The target is a HIRAN domain-containing protein from Amphimedon queenslandica.

Target sequence: MAERSQKKERFTLTSVIRGHHVYKRIWTPYMNEKLTATPAEDNPFDKYAVAVMKNEDIVGHIPRKLAKVSWHFIKRGGEIKITVTGKRQKGLGLEVPCEYVFVGSKHMIGKLRNLSLTTIDL

Starting nanobody, numbered sequentially along the chain: EVQLVESGGGLVQPGGSLTLSCAASGSTISGAVMAWYRQAPGKKRELVAGITADGNTRYMDSVKGRFTISRDNAKNSVYLQMNSLRAEDTAVYYCAAVYFGAGLDYYWGQGTLVTVSS

Backbone model:
Amino acid sequence: MAERSQKKERFTLTSVIRGHHVYKRIWTPYMNEKLTATPAEDNPFDKYAVAVMKNEDIVGHIPRKLAKVSWHFIKRGGEIKITVTGKRQKGLGLEVPCEYVFVGSKHMIGKLRNLSLTTIDL
Amino acid sequence: EVQLVESGGGLVQPGGSLTLSCAASGSTISGAVMAWYRQAPGKKRELVAGITADGNTRYMDSVKGRFTISRDNAKNSVYLQMNSLRAEDTAVYYCAAVYFGAGLDYYWGQGTLVTVSS
């Protein structure tokens, strides 16, 4: 019989959508706007780039610190949902505040929790 | 931007207990990874404990079983329960909110001094 994967877990990180200065002409973010993420395989300088998508348009990227883990997460069948949480802001270029919600198996989410906690070691 | 204020530090005997509190204002911490760090004189600041937005924790080896990090997102606060304190735990303790932006964005409190001494 087919095994059911009825237990999807979620892991939320407050972060930003990077690269908005490149896309500001085609995208004006608004509060609670929902976006999706897809591995961007056309970037020869960053093979783990993950694009933030509004429909078929790239409107930004997941930050470098999260990119590799996000890339693998999606490739292994996970999903990343994105919610805009604030106005565009100054950073390295323009950034858009957001929440990334990772949705996947208990095992996949467990790895994310560990990574987020080990990454902050000084 | 988020502002953090630690409290609860003080002088305590070896084997004693303290609870540190960290109150956040200016922004919610509900989506941040929160952590306590400490810095003894002449040493680098080091991670003591971290807690994810959904409550998962990690501790440095020397405090496991003695310290407990917790958060109350409704009160926008983070806590560190410290039990079985030792002289080596003497340090200034800092609360931090860590956001994943261009790199890691750390927002620090001013610190609270914990002295473990007979």
């Amino acid at each position: 019989m087919a095994e059911r994967s009825q237990k999807k877990e979620r892991f939320t990180l407050t972060s930003v959508i990077r690269g908005h200065h490149v896309y500001k002409r085609i995208w004006t973010p608004y509060m609670n706007e929902k976006l999706t993420a897809t591995p961007a395989e056309d970037n020869p300088f960053d093979k783990y780039a993950v694009a933030v998508m509004k429909n078929e348009d790239i409107v930004g990227h997941i930050p470098r610190k999260l990119a590799k883990v996000s890339w693998h997460f999606i490739k292994r069948g996970g999903e990343i949902k994105i919610t805009v949480t604030g106005k565009r802001q100054k950073g390295l270029g323009l950034e858009v505040p957001c929440e990334y919600v990772f949705v996947g198996s208990k095992h996949m989410i467990g790895k994310l929790r560990n990574l987020s906690l080990t990454t902050i070691d000084l | 931007e988020v502002q953090l204020v630690e409290s609860g530090g003080g002088l305590v005997q070896p084997g004693g207990s303290l609870t540190l509190s960290c109150a956040a204002s200016g922004s919610t911490i509900s989506g941040a990874v929160m952590a306590w760090y400490r810095q003894a004189p002449g040493k680098k600041r080091e991670l003591v404990a971290g807690i994810t937005a959904d409550g998962n924790t990690r501790y440095m080896d020397s405090v496991k079983g003695r310290f407990t990090i917790s958060r109350d997102n409704a009160k926008n606060s983070v806590y560190l329960q410290m039990n079985s304190l030792r002289a080596e735990d003497t340090a200034v303790y800092y609360c931090a909110a860590v956001y994943f932006g261009a790199g890691l964005d750390y927002y620090w409190g001013q610190g609270t001094l914990v002295t473990v001494s007979s």

All structures, and every verdict on what a substitution does to binding, are computed rather than measured.

The first candidate carries Y106W in CDR3, where the binder's tyrosine hydrogen-bonds to the backbone of target Ile120 and rests against Leu122. Predicted affinity is higher, and this candidate becomes the parent for further substitutions. Tryptophan gives up the hydrogen bond but covers target Thr119, Ile120 and Leu122, suggesting that a broad nonpolar face is worth more here.

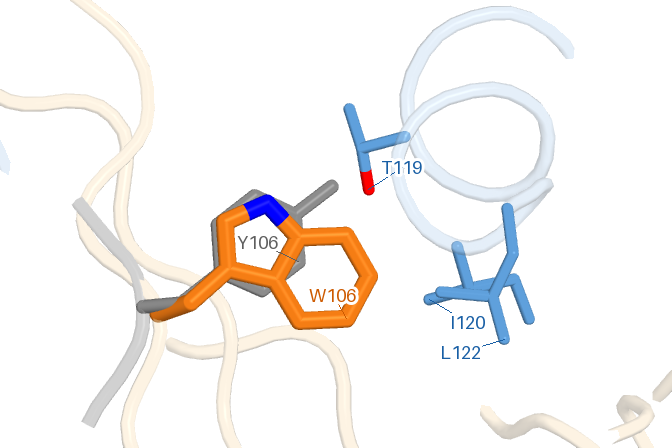
Y106W beside target Thr119, Ile120 and Leu122, with the old side chain gray, the new one orange and target residues blue. Throughout, dashed lines are the polar contacts of just the one model drawn; a bond that most other predictions lack is treated as absent in the text.

G101L places leucine at a CDR3 glycine that only grazes target Val16 and Pro63. The result is a large predicted loss, and the parent stays. The complex cannot be modelled reliably, possibly because the loop needs glycine's flexibility or has no room for a bulky side chain.

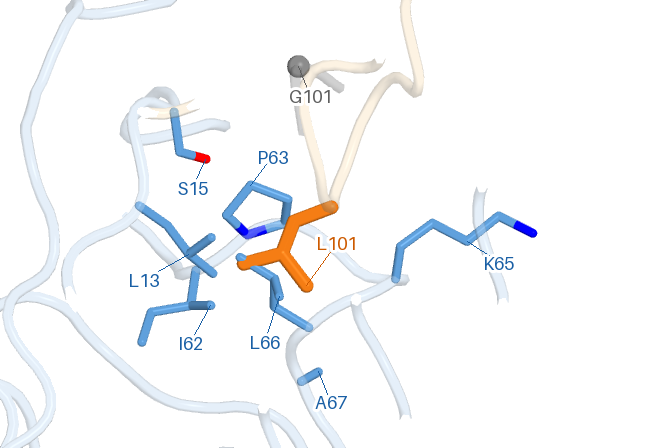
G101L laid onto the parent's pose, near target Ser15, Pro63, Lys65 and Leu66.

In CDR2, A53S alters an alanine in marginal contact with target Phe11 and Thr12. The substitution is expected to help and is carried forward. Serine forms a hydrogen bond to the backbone of Thr12, probably securing this target strand with very little added bulk.

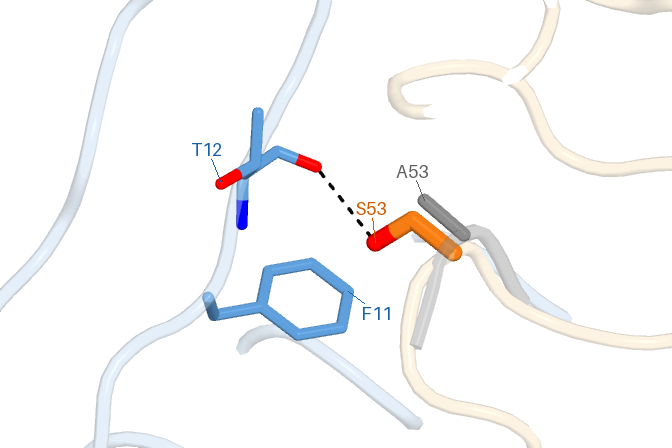
A53S beside target Phe11 and Thr12.

G50V replaces a CDR2 glycine lying just within reach of target Ile120. This candidate is far inferior by the score and is set aside. Valine merely brushes target Leu122, while binder Ala35 loses its contact with target Ile120 and binder Tyr37 loses its hydrogen bond there. The branched side chain seems to unsettle its neighbours' hold.

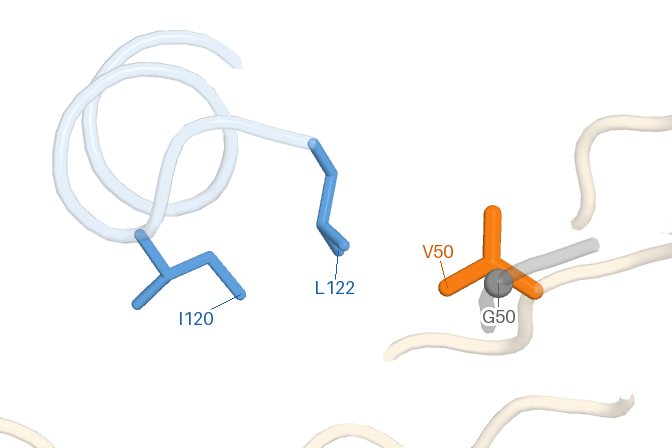
G50V with target Ile120 and Leu122.

N56A shortens a CDR2 asparagine that lies against target Arg113. There is a predicted gain, so alanine joins the parent. It still touches Arg113, and binder Trp106 loses contact with target Thr119, so the contacts do not explain the improvement. A small residue may simply fit more easily beside the arginine.

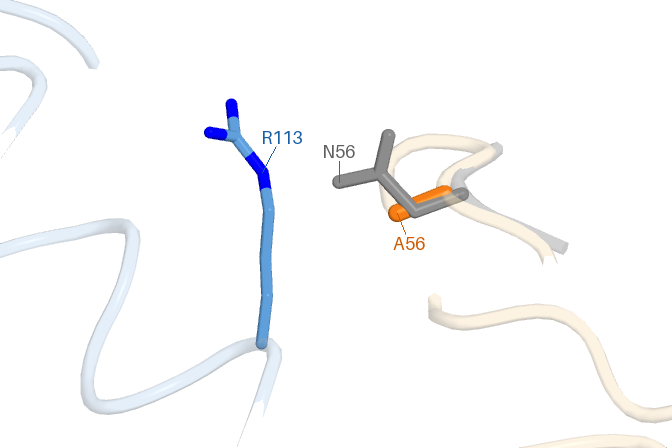
N56A next to target Arg113.

F100Q changes a CDR3 phenylalanine whose ring sits among target Leu13, Leu66, Leu115 and Thr119, and whose backbone hydrogen-bonds to Ser15. Predicted affinity is much lower, and phenylalanine is retained. Glutamine keeps the backbone bond and the Thr119 contact but loses all three leucines. Its polar amide is probably a poor match for this hydrophobic pocket.

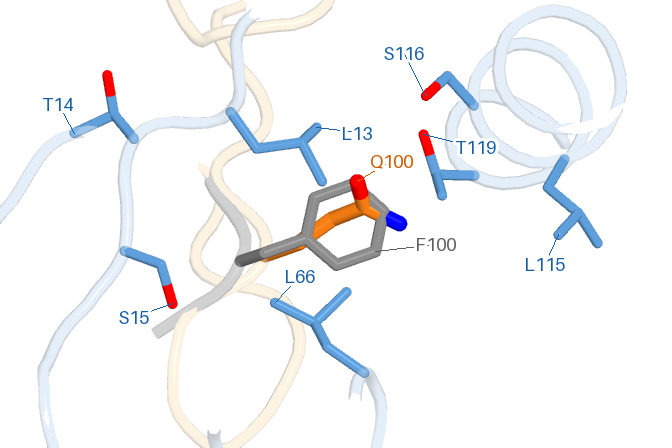
F100Q among target Leu13, Ser15, Leu66, Leu115 and Thr119.

A56L returns to the CDR2 alanine touching target Arg113. This substitution is expected to hurt and is not kept. Leucine reaches target Leu117 as well as Arg113, but binder Arg58 loses its hydrogen bond to the Leu117 backbone, and binder Asp54 no longer nestles against Arg113. The extra bulk apparently comes at the expense of adjacent interactions.

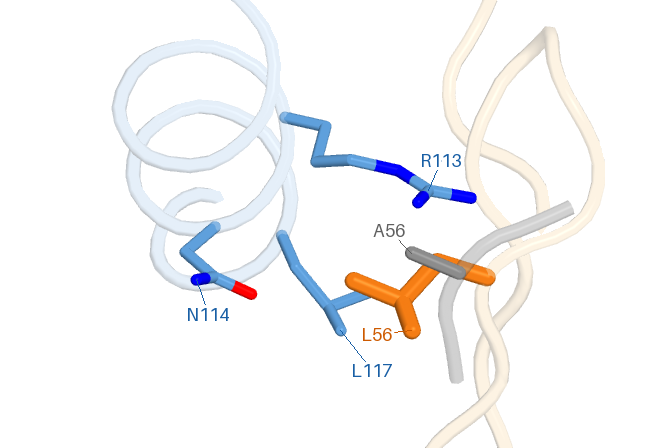
A56L with target Arg113, Asn114 and Leu117.

The next candidate, D54L, replaces the CDR2 aspartate that contacts target Phe11 and makes a salt bridge with Arg113. It is far inferior to the parent by the score and is dropped. No dependable binding geometry emerges. Leucine resembles aspartate in shape but has no charge, which points to the missing salt bridge as the likely cause.

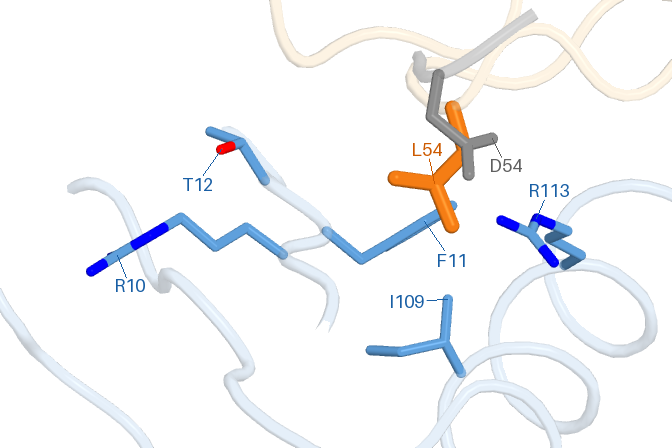
D54L superimposed on the parent's pose, near target Phe11, Ile109 and Arg113.

L104Y puts tyrosine in place of a CDR3 leucine resting on target Thr119. A predicted loss follows, and leucine stays. Tyrosine retains Thr119 and adds target Lys65, so the contacts offer no clear explanation. Touching more of the target need not improve a design.

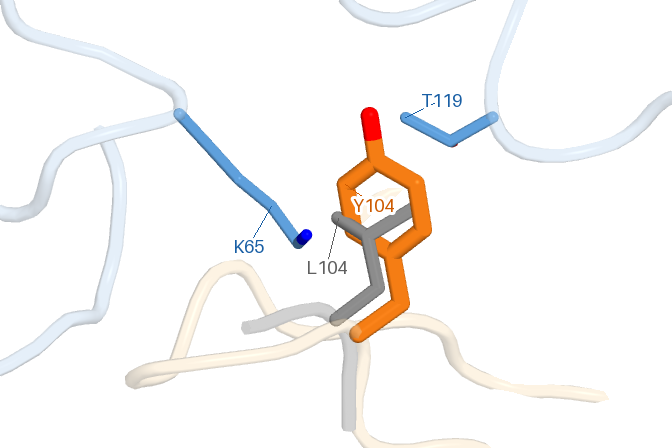
L104Y beside target Lys65 and Thr119.

F100V exchanges the CDR3 ring lodged among target Leu13, Leu66, Leu115 and Thr119 for valine. Predicted affinity is about the same, and the parent is unchanged. Valine preserves the Leu66 and Thr119 contacts and the backbone bond to target Ser15. Nearby, binder Gly103 gains a backbone hydrogen bond to target Glu95, and binder Asp105 a salt bridge with target Lys65. A smaller nonpolar residue seems adequate, perhaps aided by these additions.

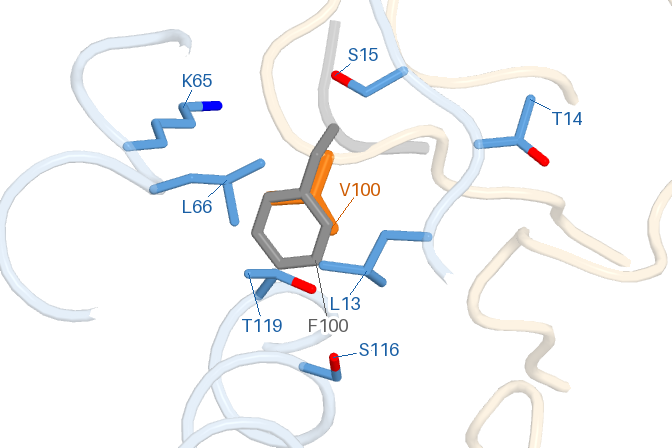
F100V among target Leu13, Ser15, Lys65, Leu66 and Thr119.

In CDR1, G31A adds a methyl group to a glycine whose backbone hydrogen-bonds to that of target Thr14. The substitution is expected to hurt considerably and is discarded. Alanine keeps the bond and touches target Thr12 and Glu99, and further hydrogen bonds form to Thr14. However, binder Phe100 loses target Leu115 and Thr119, and binder Val33 loses target Ser116. The methyl may draw the binder toward the strand and away from the helix.

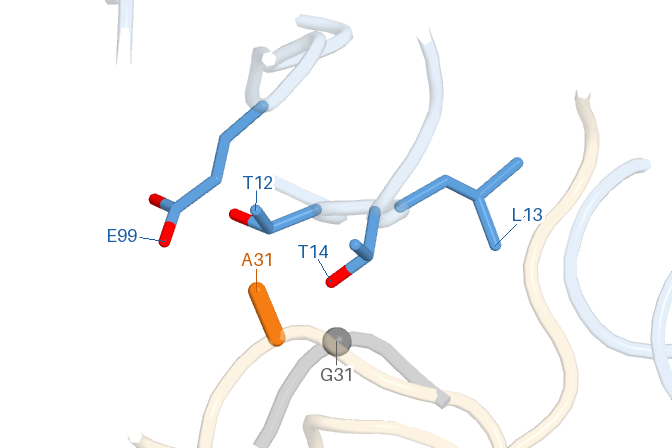
G31A with target Thr12, Leu13, Thr14 and Glu99.

F100D puts aspartate where the CDR3 phenylalanine meets the target's leucine cluster and Thr119. The predicted loss is large, so the parent stands. The model cannot place this candidate with confidence. Burying a carboxylate among leucines would strip it of water without supplying a charged partner, a plausible reason for the result.

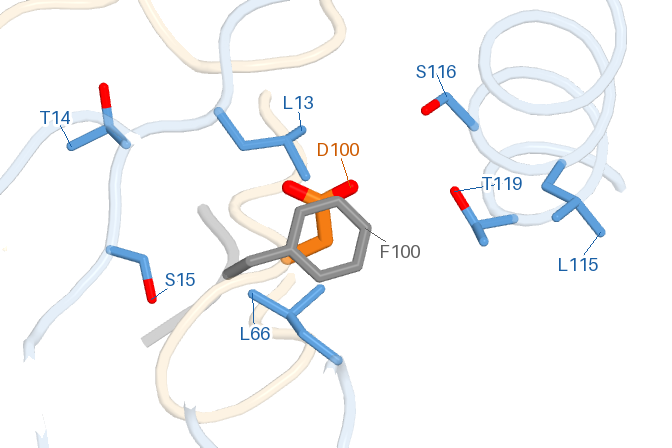
F100D with target Leu13, Leu66, Leu115 and Thr119.

D54V tries valine at the CDR2 aspartate that adjoins target Phe11 and pairs with Arg113. Predicted affinity is far lower, and aspartate remains. As with leucine, the bound arrangement is uncertain. Both results suggest that a nonpolar group beside Phe11 cannot stand in for the charge pair.

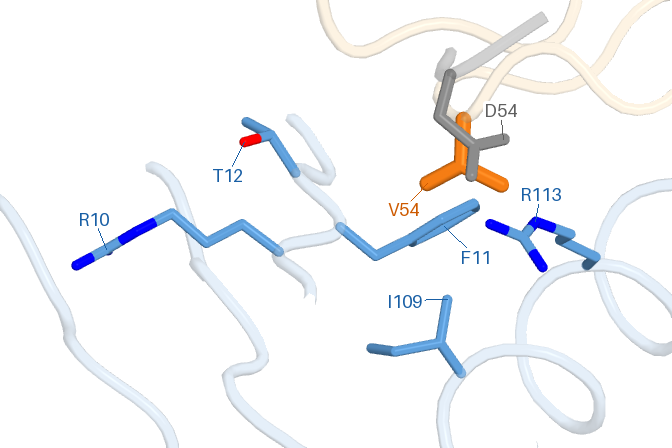
D54V laid onto the parent's pose, near target Phe11, Ile109 and Arg113.

S53Y enlarges the CDR2 serine that hydrogen-bonds to the backbone of target Thr12. By the score this candidate is greatly inferior, and serine is kept. Tyrosine bonds to the backbones of target Arg10 and Thr12 and lies against Phe11 and Thr12. Elsewhere, binder Val33, Phe100 and Trp108 lose target Ser116, Leu115 and Leu122, respectively. Accommodating the ring probably shifts the wider interface.

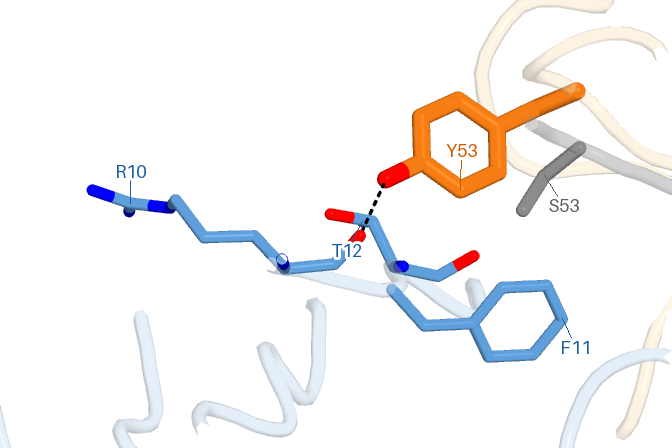
S53Y beside target Arg10, Phe11 and Thr12.

Y99N replaces a CDR3 tyrosine that leans on target Thr14. The outcome is a predicted loss, leaving the parent in place. Asparagine instead contacts target Ser15 and bonds to its backbone, and the binder's backbone gains bonds to Thr14. Binder Val33, Arg58 and Leu104 lose packing against the target helix, which may outweigh those additions.

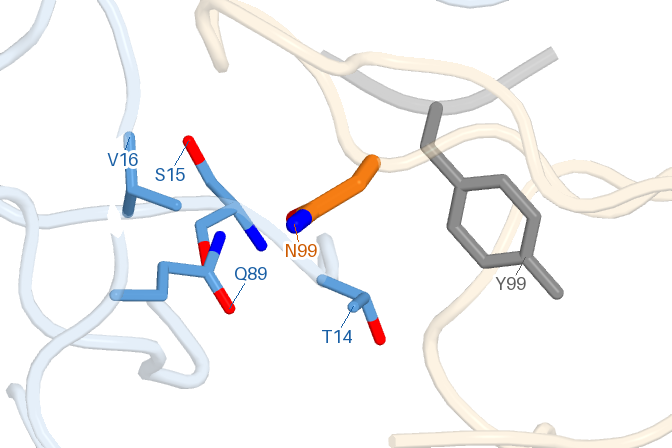
Y99N with target Thr14, Ser15, Val16 and Gln89.

Y99F removes just the hydroxyl from the same tyrosine over target Thr14. Predicted affinity is lower, and tyrosine stays. Phenylalanine still touches Thr14, while binder Phe100 loses target Leu115 and binder Trp106 regains target Thr119. Taken with the asparagine result, this suggests that the whole phenol group matters, although no contact reveals a role for its hydroxyl.

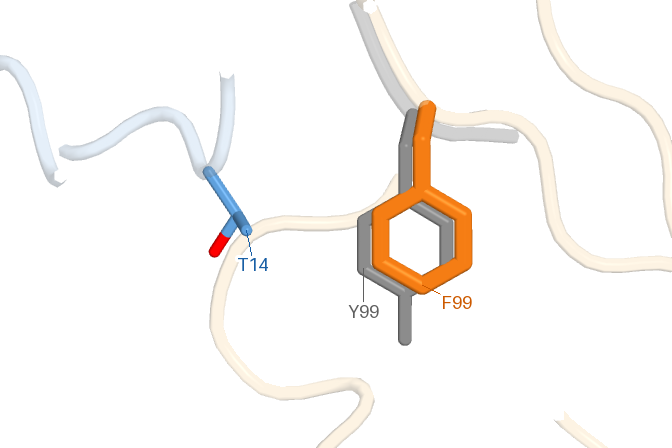
Y99F next to target Thr14.

I51V trims a CDR2 isoleucine that has only glancing contact with target Leu117. The substitution is expected to make little difference and is not adopted. Valine is similarly peripheral, consistent with a side chain that contributes little to recognition.

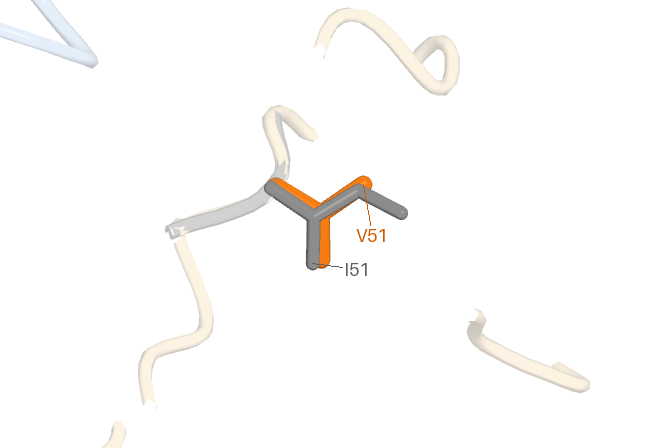
I51V, with no target residue close enough to be drawn.

The best design overall combines Y106W, A53S and N56A. Its predicted affinity is much higher than that of the starting nanobody, and its interface is modelled with confidence.

Final sequence: EVQLVESGGGLVQPGGSLTLSCAASGSTISGAVMAWYRQAPGKKRELVAGITSDGATRYMDSVKGRFTISRDNAKNSVYLQMNSLRAEDTAVYYCAAVYFGAGLDWYWGQGTLVTVSS

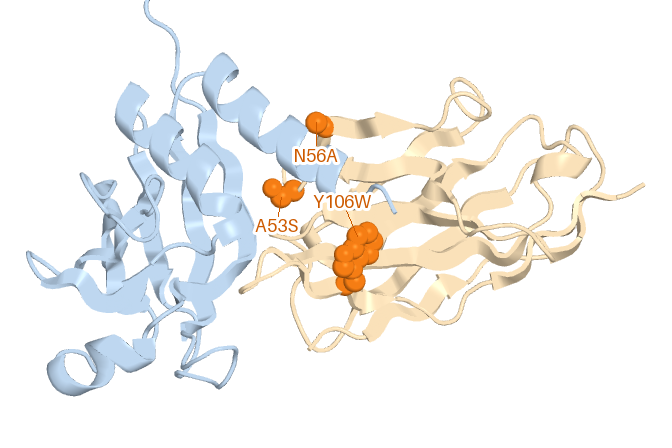
The whole final complex, with the target pale blue, the binder pale orange and the side chains that differ from the start as orange spheres.

The predictions favor a binder that holds both the target strand from Phe11 to Ser15 and the largely helical stretch from Arg113 to Leu122. Binder position 106 does better with tryptophan than tyrosine, joining Val33, Ala35, Tyr37, Arg45, Leu47 and Trp108 around target Ile120 and Leu122. Position 100 calls for a nonpolar side chain, phenylalanine or valine, facing the target's leucines. In CDR2, the preferred set is Asp54 to pair with target Arg113, a small alanine at 56, and serine at 53 to bond with the target backbone. Binder Tyr99 and Leu104 are best retained, while position 51 accepts isoleucine or valine.

The predictions disfavor polar or charged groups at binder position 100, nonpolar replacements for Asp54, bulk at 53 or 56, and the side chains tried at Gly31, Gly50 and Gly101. Added local contact is a poor guide on this target, because it often comes with lost contacts elsewhere in the interface.